# Mutating a minibinder against Suppressor APC domain-containing protein 1

A phenylalanine near the N terminus was the landmark of this site on Suppressor APC domain-containing protein 1 from Euteleosteomorpha. Its ring projected from a helix facing a 93-residue minibinder. All structures here were predicted, and the binding changes came from a computational model judging those interfaces, not from experiments.

Target sequence: MLPKFHFLLSQIKRLKSLEREQDSLWTGLQVLERARLWYRHRLENNRSRQANVGTGAGARAEVWGGEGVSSCLLRSQIQRVNGSLGSLMIEPNVTSCPSSPKRDGVEVSDNELRWQNTVLVQEVSEKNFQISLLELERDRLLQELSVHLGVEV

Starting binder: SAELEYYKKIIRENLSPQQANAVFMLIRVVFDDDDEDEEEAVEEAFEAAKEALEKDPGFKQKLRDLAEEFKSKPDSRLRRYMIYILMAIIIVL

Computed backbone of the complex, before any changes:
């Protein structure tokens, strides 16, 4: 009975840990959505600046060297963020398998598979715990039914 | 948390101090992030639950009644964990 008790409590704690991770992931997803919008804005700004190359407005804005210290710092920071996100999303070495998207497939495919795996692992853990409780409840109810039939006879 | 204290109050109102203590020991095991002495804490809680059942055979039915009462409360993560804790005791005893 004590080992079964340990098992049930450990499964409850496992669910709690997974819910904590889920909350962290939802928070991170919100940050990434804002980053996505910021990157889009920066890309639009860059496109506008490219379109102005060689005009009076563009020449004024870029007369100081075209790639001032601020531009170099921003590019360096973007590269660091991109590298950090790439490192975070790396798990077992995932090669370009035939099922991967062809575009920039390794990075996009790997991210989707890791996300799906995380969700599925959590669902499996929750289902396994529910199955364990239901099996124990089934066994308890069968024991009670056996007693009732014995008494009722 | 205020929600946790709400459920603890219901437990105190429906169980004897000894019975409630056994449940509270398990709540502490589940929600305490400290893994030190977890096995000892589980054993102590189990023995406390067994002693409570021995002294009052109605303890198990009281736990079933509490679990059903908790099911009538607004859905939340804490509600589900309270029900899981109660069911774990009921099933093992």
């Amino acid at each position: 009975m004590l080992p079964k008790f340990h098992f049930l409590l450990s499964q409850i704690k496992r669910l709690k840990s997974l819910e904590r991770e889920q909350d962290s992931l939802w928070t991170g997803l919100q940050v990434l959505e804002r980053a996505r919008l910021w990157y889009r804005h920066r890309l639009e700004n860059n496109r506008s600046r490219q379109a102005n190359v060689g005009t009076g407005a563009g020449a004024r804005a870029e007369v100081w060297g075209g790639e001032g210290v601020s531009s170099c710092l921003l590019r360096s920071q973007i590269q660091r963020v991109n590298g950090s996100l790439g490192s975070l999303m790396i798990e077992p070495n995932v090669t370009s398998c035939p099922s991967s998207p062809k575009r920039d497939g390794v990075e996009v495919s790997d991210n989707e598979l890791r996300w799906q795996n995380t969700v599925l692992v959590q669902e499996v853990s929750e289902k396994n715990f529910q199955i364990s409780l239901l099996e124990l409840e089934r066994d308890r109810l069968l024991q009670e039914l056996s007693v009732h039939l014995g008494v009722e006879v | 948390s205020a929600e946790l204290e709400y459920y603890k109050k219901i437990i105190r109102e429906n169980l004897s101090p000894q019975q409630a203590n056994a449940v509270f020991m398990l709540i502490r095991v589940v929600f305490d992030d400290d893994d030190e002495d977890e096995e000892e804490a589980v054993e102590e809680a189990f023995e406390a639950a067994k002693e409570a059942l021995e002294k009052d055979p109605g303890f198990k039915q009281k736990l079933r009644d509490l679990a059903e009462e908790f099911k009538s409360k607004p859905d939340s993560r804490l509600r589900r964990y309270m029900i899981y804790i109660l069911m774990a005791i009921i099933i093992v005893l």

The target helix offered a hydrophobic stripe (Met1, Leu2, Phe5, Leu8, Leu9, Ile12), then charged residues (Lys13, Lys16, Glu19, Arg20, Asp23). The binder met these with helices 2, 3 and 5 and an acidic loop. Each design was made from, and compared with, the best so far, called the reference.

## L26M and A88K

With L26M and A88K, the design ranked far lower than the start. Binder Leu26 had rested on target Phe5, and binder Ala88 on target Leu8, but the variant could not be placed reliably. A long, charged lysine probably suited that hydrophobic patch poorly, although the methionine may have contributed.

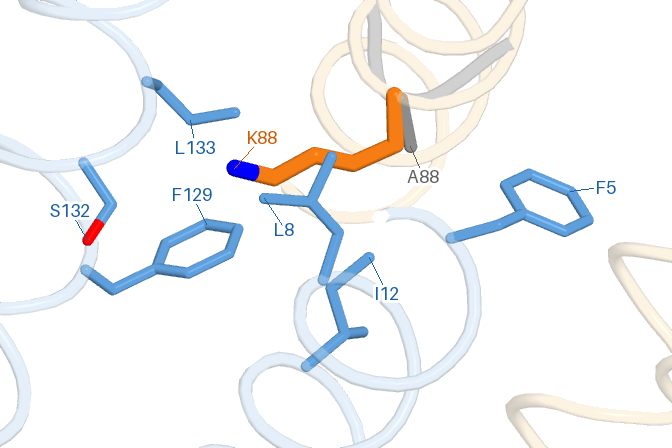
A88K laid onto the earlier pose near target Phe5, Leu8 and Ile12, with the old side chain gray, the new one orange and target residues blue. Here and below, any dashes link polar atoms that lie close in one sampled model; the text follows the consensus of the predictions, so the two can differ.

## F46Y and I89F

F46Y and I89F were together predicted to improve binding. In binder helix 3, Tyr46 covered target Met1, Leu2 and Phe5, as phenylalanine had. In helix 5, Ile89 had only grazed target Phe5, whereas Phe89 packed against it. Fuller aromatic packing plausibly helped, though neither mutation was tested alone. Both were carried forward.

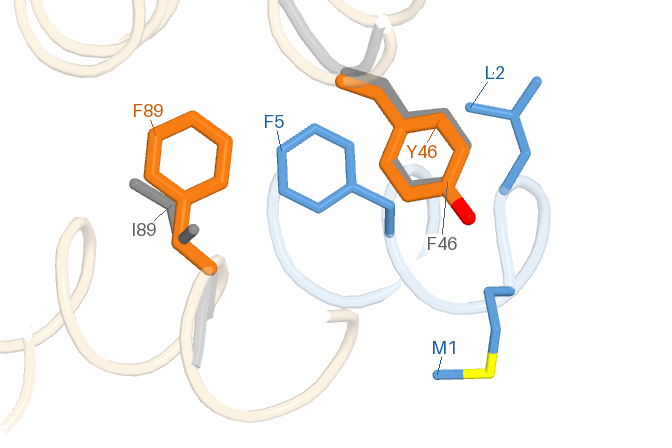
F46Y and I89F beside target Met1, Leu2 and Phe5, with the old binder laid onto the new pose.

## Y84L and A88S

The helix 5 pair Y84L and A88S was predicted to be tolerated, without a gain. Leucine preserved the tyrosine's contact with target Ile12, while serine stayed on target Leu8 and also reached Phe5. A small polar side chain apparently fitted here. The reference was unchanged.

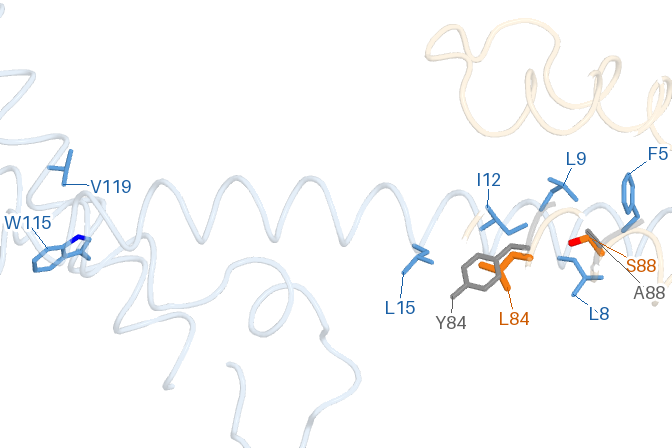
Y84L and A88S with target Phe5, Leu8, Ile12 and Leu15.

## D75S and Y81P

Combining D75S with Y81P was predicted to be severely damaging. Binder Asp75, in a loop, had no stable target contact, but Tyr81 had lain across target Ile12, Lys16 and Glu19, hydrogen bonding to Glu19 and the Lys16 backbone. No dependable complex emerged. Proline lacks a backbone NH and likely distorted helix 5.

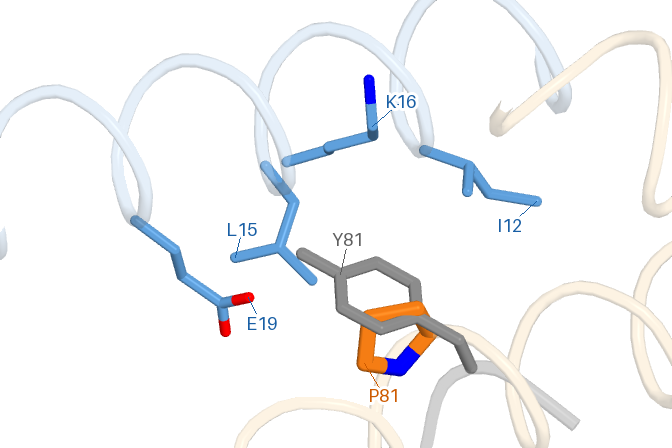
Y81P near target Ile12, Leu15, Lys16 and Glu19.

## F31Y and A88S

F31Y with A88S ranked about level with the reference and was not kept. In binder helix 2, Tyr31 leaned on target Lys16, which phenylalanine had only brushed, and Ser88 met target Phe5 where alanine had met Leu8. Target Lys16 also gained packing from binder Val30 but lost its salt bridge to binder Asp33, so the changes may have cancelled.

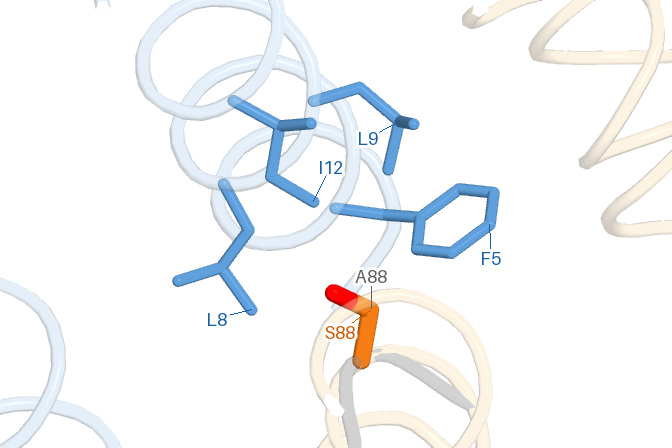
A88S among target Phe5, Leu8, Leu9 and Ile12, with the old binder overlaid on the new pose.

## E38P and V92I

The modelled interaction got weaker with E38P and V92I. Proline removed the salt bridge from binder Glu38 to target Lys13 and may have strained helix 3. Binder Ile92 kept valine's contacts with target Met1, Lys4 and Phe5 and added Leu8, but extra packing apparently did not compensate.

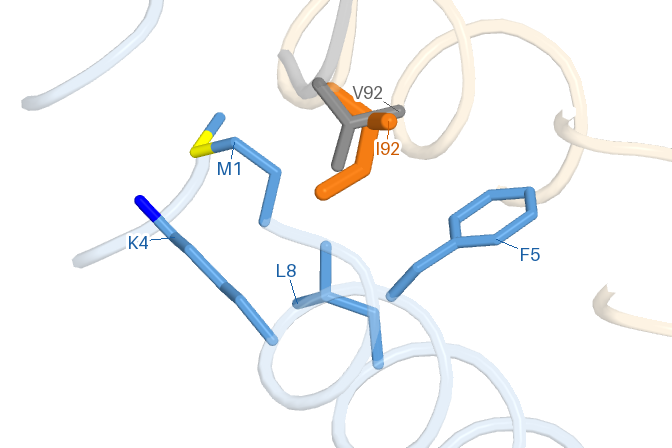
V92I beside target Met1, Lys4, Phe5 and Leu8, with the old binder overlaid on the new pose.

## V29I and Y84L

V29I and Y84L left predicted binding essentially unchanged, and the reference stood. Binder position 29 hydrogen bonded to target Lys13 through its backbone, which isoleucine could do as well as valine. Binder Leu84 again held target Ile12, suggesting that this contact needed no aromatic ring.

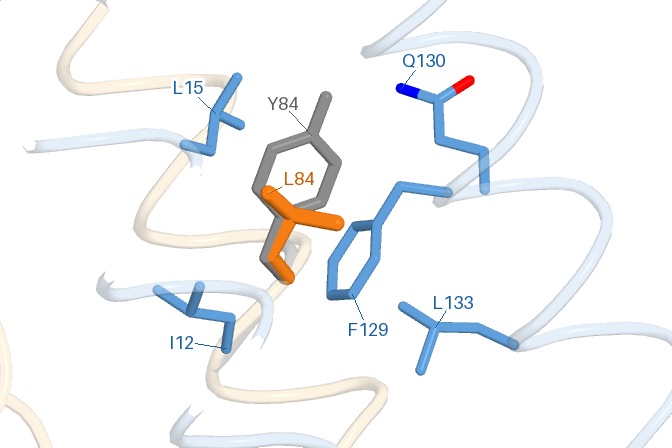
Y84L near target Ile12, Leu15 and Phe129, with the old binder overlaid on the new pose.

## D32Y and K71A

The design carrying D32Y and K71A ranked about the same. Binder Asp32, in the acidic loop, had only skimmed target Lys13, and tyrosine found no lasting partner. Position 71, in binder helix 4, made no steady target contact either way. Neither mutation was retained.

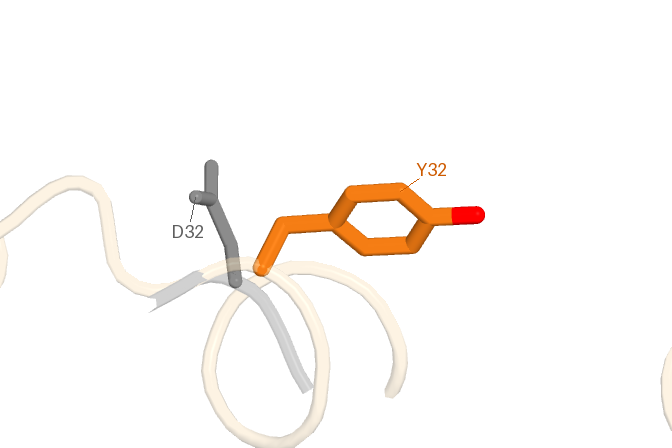
D32Y, with no target residue close enough to be drawn.

## Y81L and I91Q

Y81L and I91Q, both in helix 5, were predicted to be advantageous and entered the reference. Binder Leu81 gave up the tyrosine's hydrogen bonds but still touched target Lys16. Where binder Ile91 had contacted target Leu8, Gln91 lay against target Leu149 and hydrogen bonded to its backbone. Binder Arg80 also reached target Leu142 and Val153, despite nearing the like-charged Arg138. Engaging the target's C-terminal segment may explain the pair's gain.

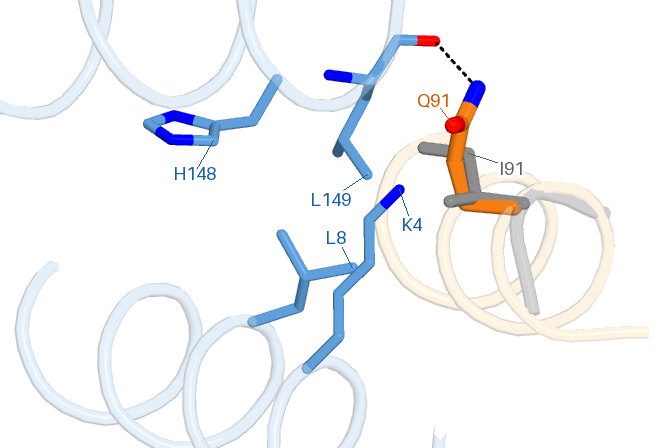
I91Q with target Lys4, Leu8, His148 and Leu149, the old binder laid onto the new pose.

## F31D and R77H

F31D plus R77H was predicted to impair binding. Binder Asp31 traded phenylalanine's packing on target Lys16 for a salt bridge and a backbone hydrogen bond. However, binder Arg77 had formed salt bridges with target Glu19 and Asp23 and a hydrogen bond with Gln22, whereas histidine merely rested on Glu19. Being shorter and mostly neutral, it probably served this acidic patch less well.

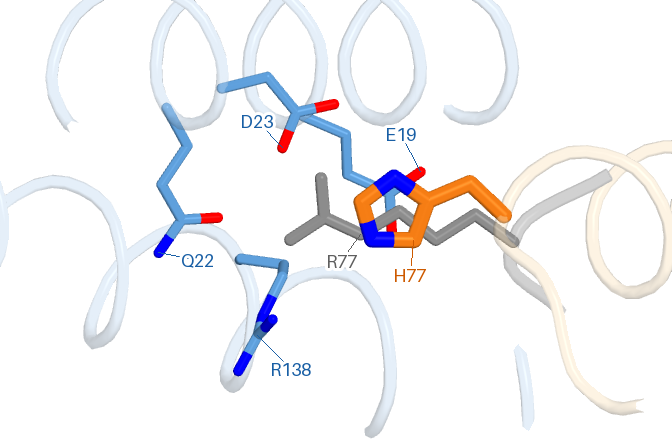
R77H with target Glu19, Gln22, Asp23 and Arg138.

## L26Q and E39L

After L26Q and E39L, the modelled interaction got much weaker. Binder position 26 still contacted target Phe5 and Leu9, and position 39 still contacted target His6, but the chemistry differed: an amide now faced hydrophobic residues, and a leucine faced polar histidine. Either mismatch could have mattered, as could the lost salt bridge between binder Arg77 and target Glu19.

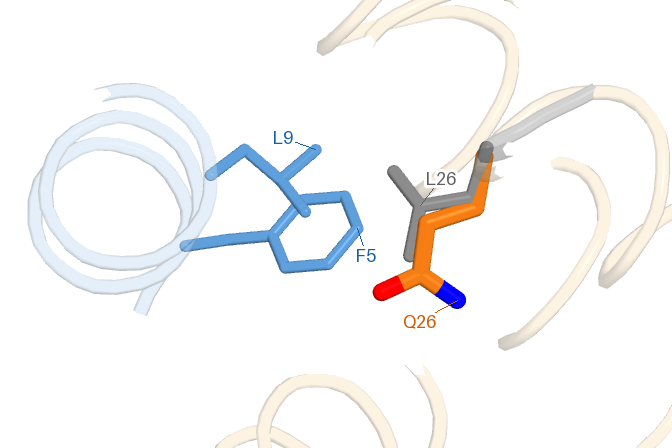
L26Q beside target Phe5 and Leu9, with the old binder overlaid on the new pose.

## F31K and Y46W

F31K with Y46W ranked lower. Binder Phe31 had packed against target Lys16, while lysine hardly reached it, perhaps through charge repulsion. Binder Trp46 covered target Met1, Leu2 and Phe5 just as tyrosine had, so its bulk brought no new partner. Binder Arg80 and Ile83 also lost their hold on target Val153.

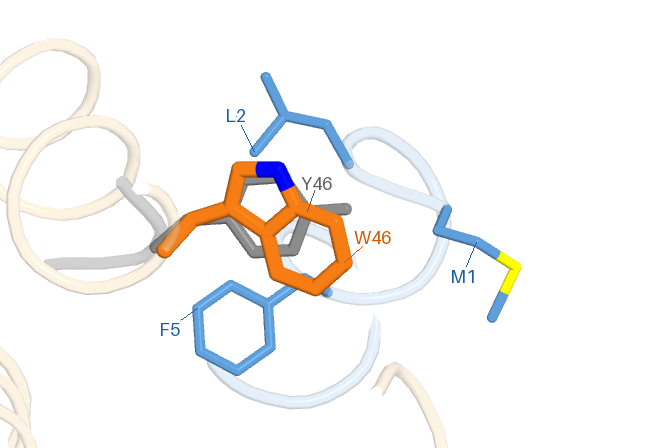
Y46W with target Met1, Leu2 and Phe5.

## E43K and Y46L

The helix 3 mutations E43K and Y46L were predicted to be damaging. Binder Glu43 had lain against target Leu2, a contact lysine did not maintain. Binder Leu46 kept target Phe5 but lost the tyrosine's reach to Met1 and Leu2. Uncovering the target's N-terminal tip was the likely cost.

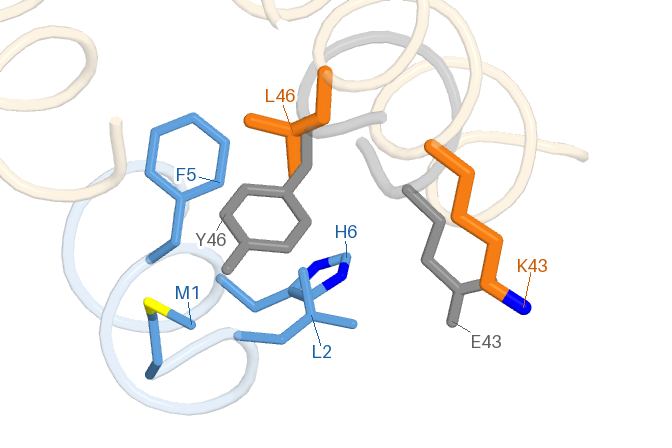
Y46L and E43K near target Met1, Leu2, Phe5 and His6.

## L26F and E39V

Introducing L26F and E39V weakened the modelled interaction. Binder Phe26 retained target Phe5 and Leu9, binder Val39 retained target His6, and neighboring binder residues gained packing on target Leu9. The contacts did not explain the decline. Crowding by the ring and loss of the glutamate's charge were both possible.

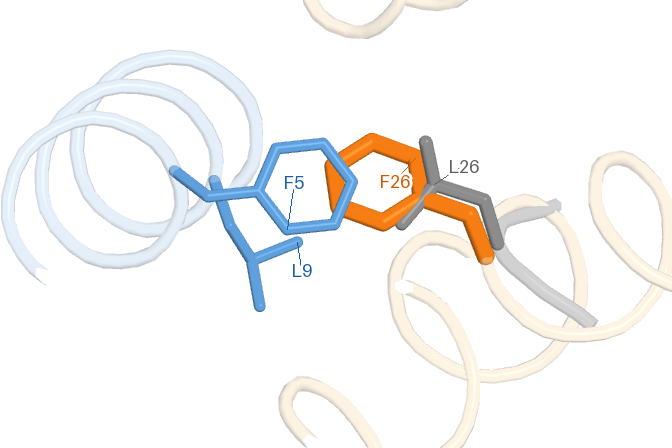
L26F beside target Phe5 and Leu9.

## E39D and A88R

E39D together with A88R was predicted to impair binding sharply. Binder Glu39 had touched target His6, and binder Ala88 target Leu8, but the variant's placement was too uncertain to assign contacts. The echo of A88K suggested that a long cation at position 88 was the larger problem, without clearing the aspartate.

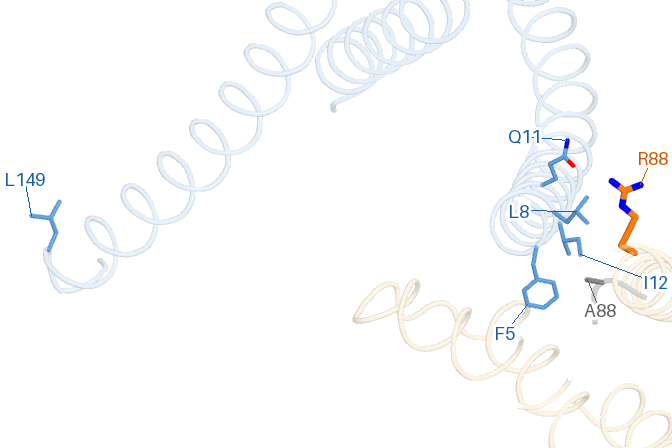
A88R among target Phe5, Leu8, Gln11, Ile12 and Leu149.

## L26A and D75P

L26A with D75P ranked higher and became the reference. Binder Ala26 kept target Leu9 while releasing Phe5, and position 75 had no stable target contact before or after. Binder Val30 and Asp34 gained backbone hydrogen bonds to target Lys16 and Lys13 respectively, and binder Asp35 gained a salt bridge to that same Lys13. Alanine may have let helix 2 settle closer, or proline may have stiffened its loop.

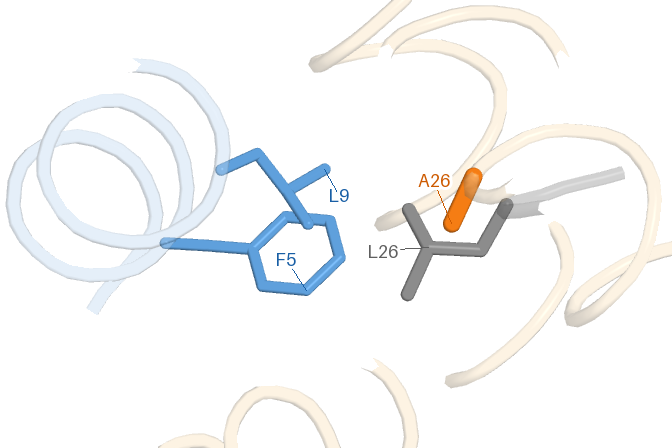
L26A beside target Phe5 and Leu9.

## V29L and A88W

V29L and A88W made the modelled interaction far weaker. Binder Leu29 kept its backbone bond to target Lys13 and added packing on Leu9. Binder Trp88 spread beyond alanine's partners, target Phe5 and Leu8, onto Leu9 and Ile12, and hydrogen bonded to the Phe5 backbone. Yet binder Ala26 lost target Leu9, and the backbone bonds from binder Val30 and Asp34 disappeared. The added bulk probably wedged that part of the interface open.

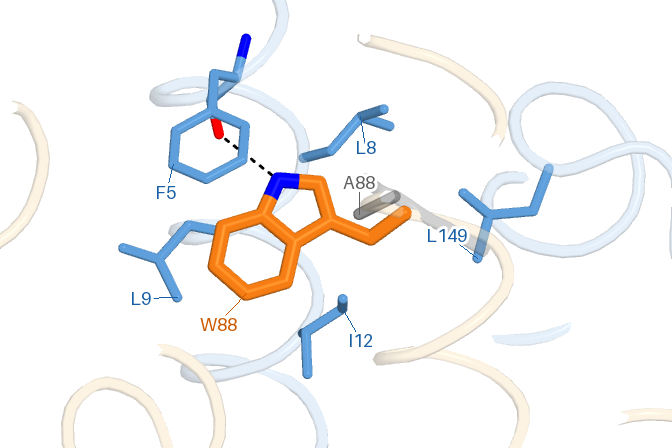
A88W among target Phe5, Leu8, Leu9, Ile12 and Leu149.

## The resulting binder

The best design carried L26A, F46Y, D75P, Y81L, I89F and I91Q. It ranked far higher than the start, and its interface was predicted with confidence.

Final binder: SAELEYYKKIIRENLSPQQANAVFMAIRVVFDDDDEDEEEAVEEAYEAAKEALEKDPGFKQKLRDLAEEFKSKPPSRLRRLMIYILMAFIQVL

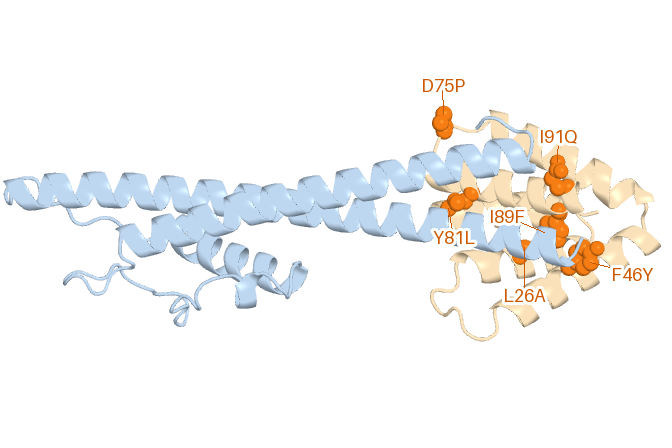
The whole final complex, with the target pale blue, the binder pale orange and side chains that differ from the start as orange spheres.

## What this target wanted from a binder

Because mutations came in pairs, preferences at single positions remained inferences. Around target Phe5, the predictions favored aromatic residues at binder positions 46 and 89, specifically tyrosine and phenylalanine, with small ones at 26 (alanine) and 88 (alanine or serine).

Along binder helix 5, they favored hydrophobic side chains at 81 and 84, facing target Ile12, Leu15 and the aliphatic stem of Lys16. Binder Ile83, Tyr84, Met87 and Gln91 extended the final interface onto the target's C-terminal segment.

The favored charges complemented the target's: binder Asp33, Asp35 and Glu38 for target Lys13, Lys16 and Arg20, and binder Arg77 and Arg80 for the acidic patch around target Glu19.

The predictions argued most strongly against large or positively charged residues at binder position 88. Designs also ranked lower with proline at helical positions 38 or 81, glutamine or phenylalanine at 26, leucine or tryptophan at 46, or any tested replacement of binder Glu39 or Arg77.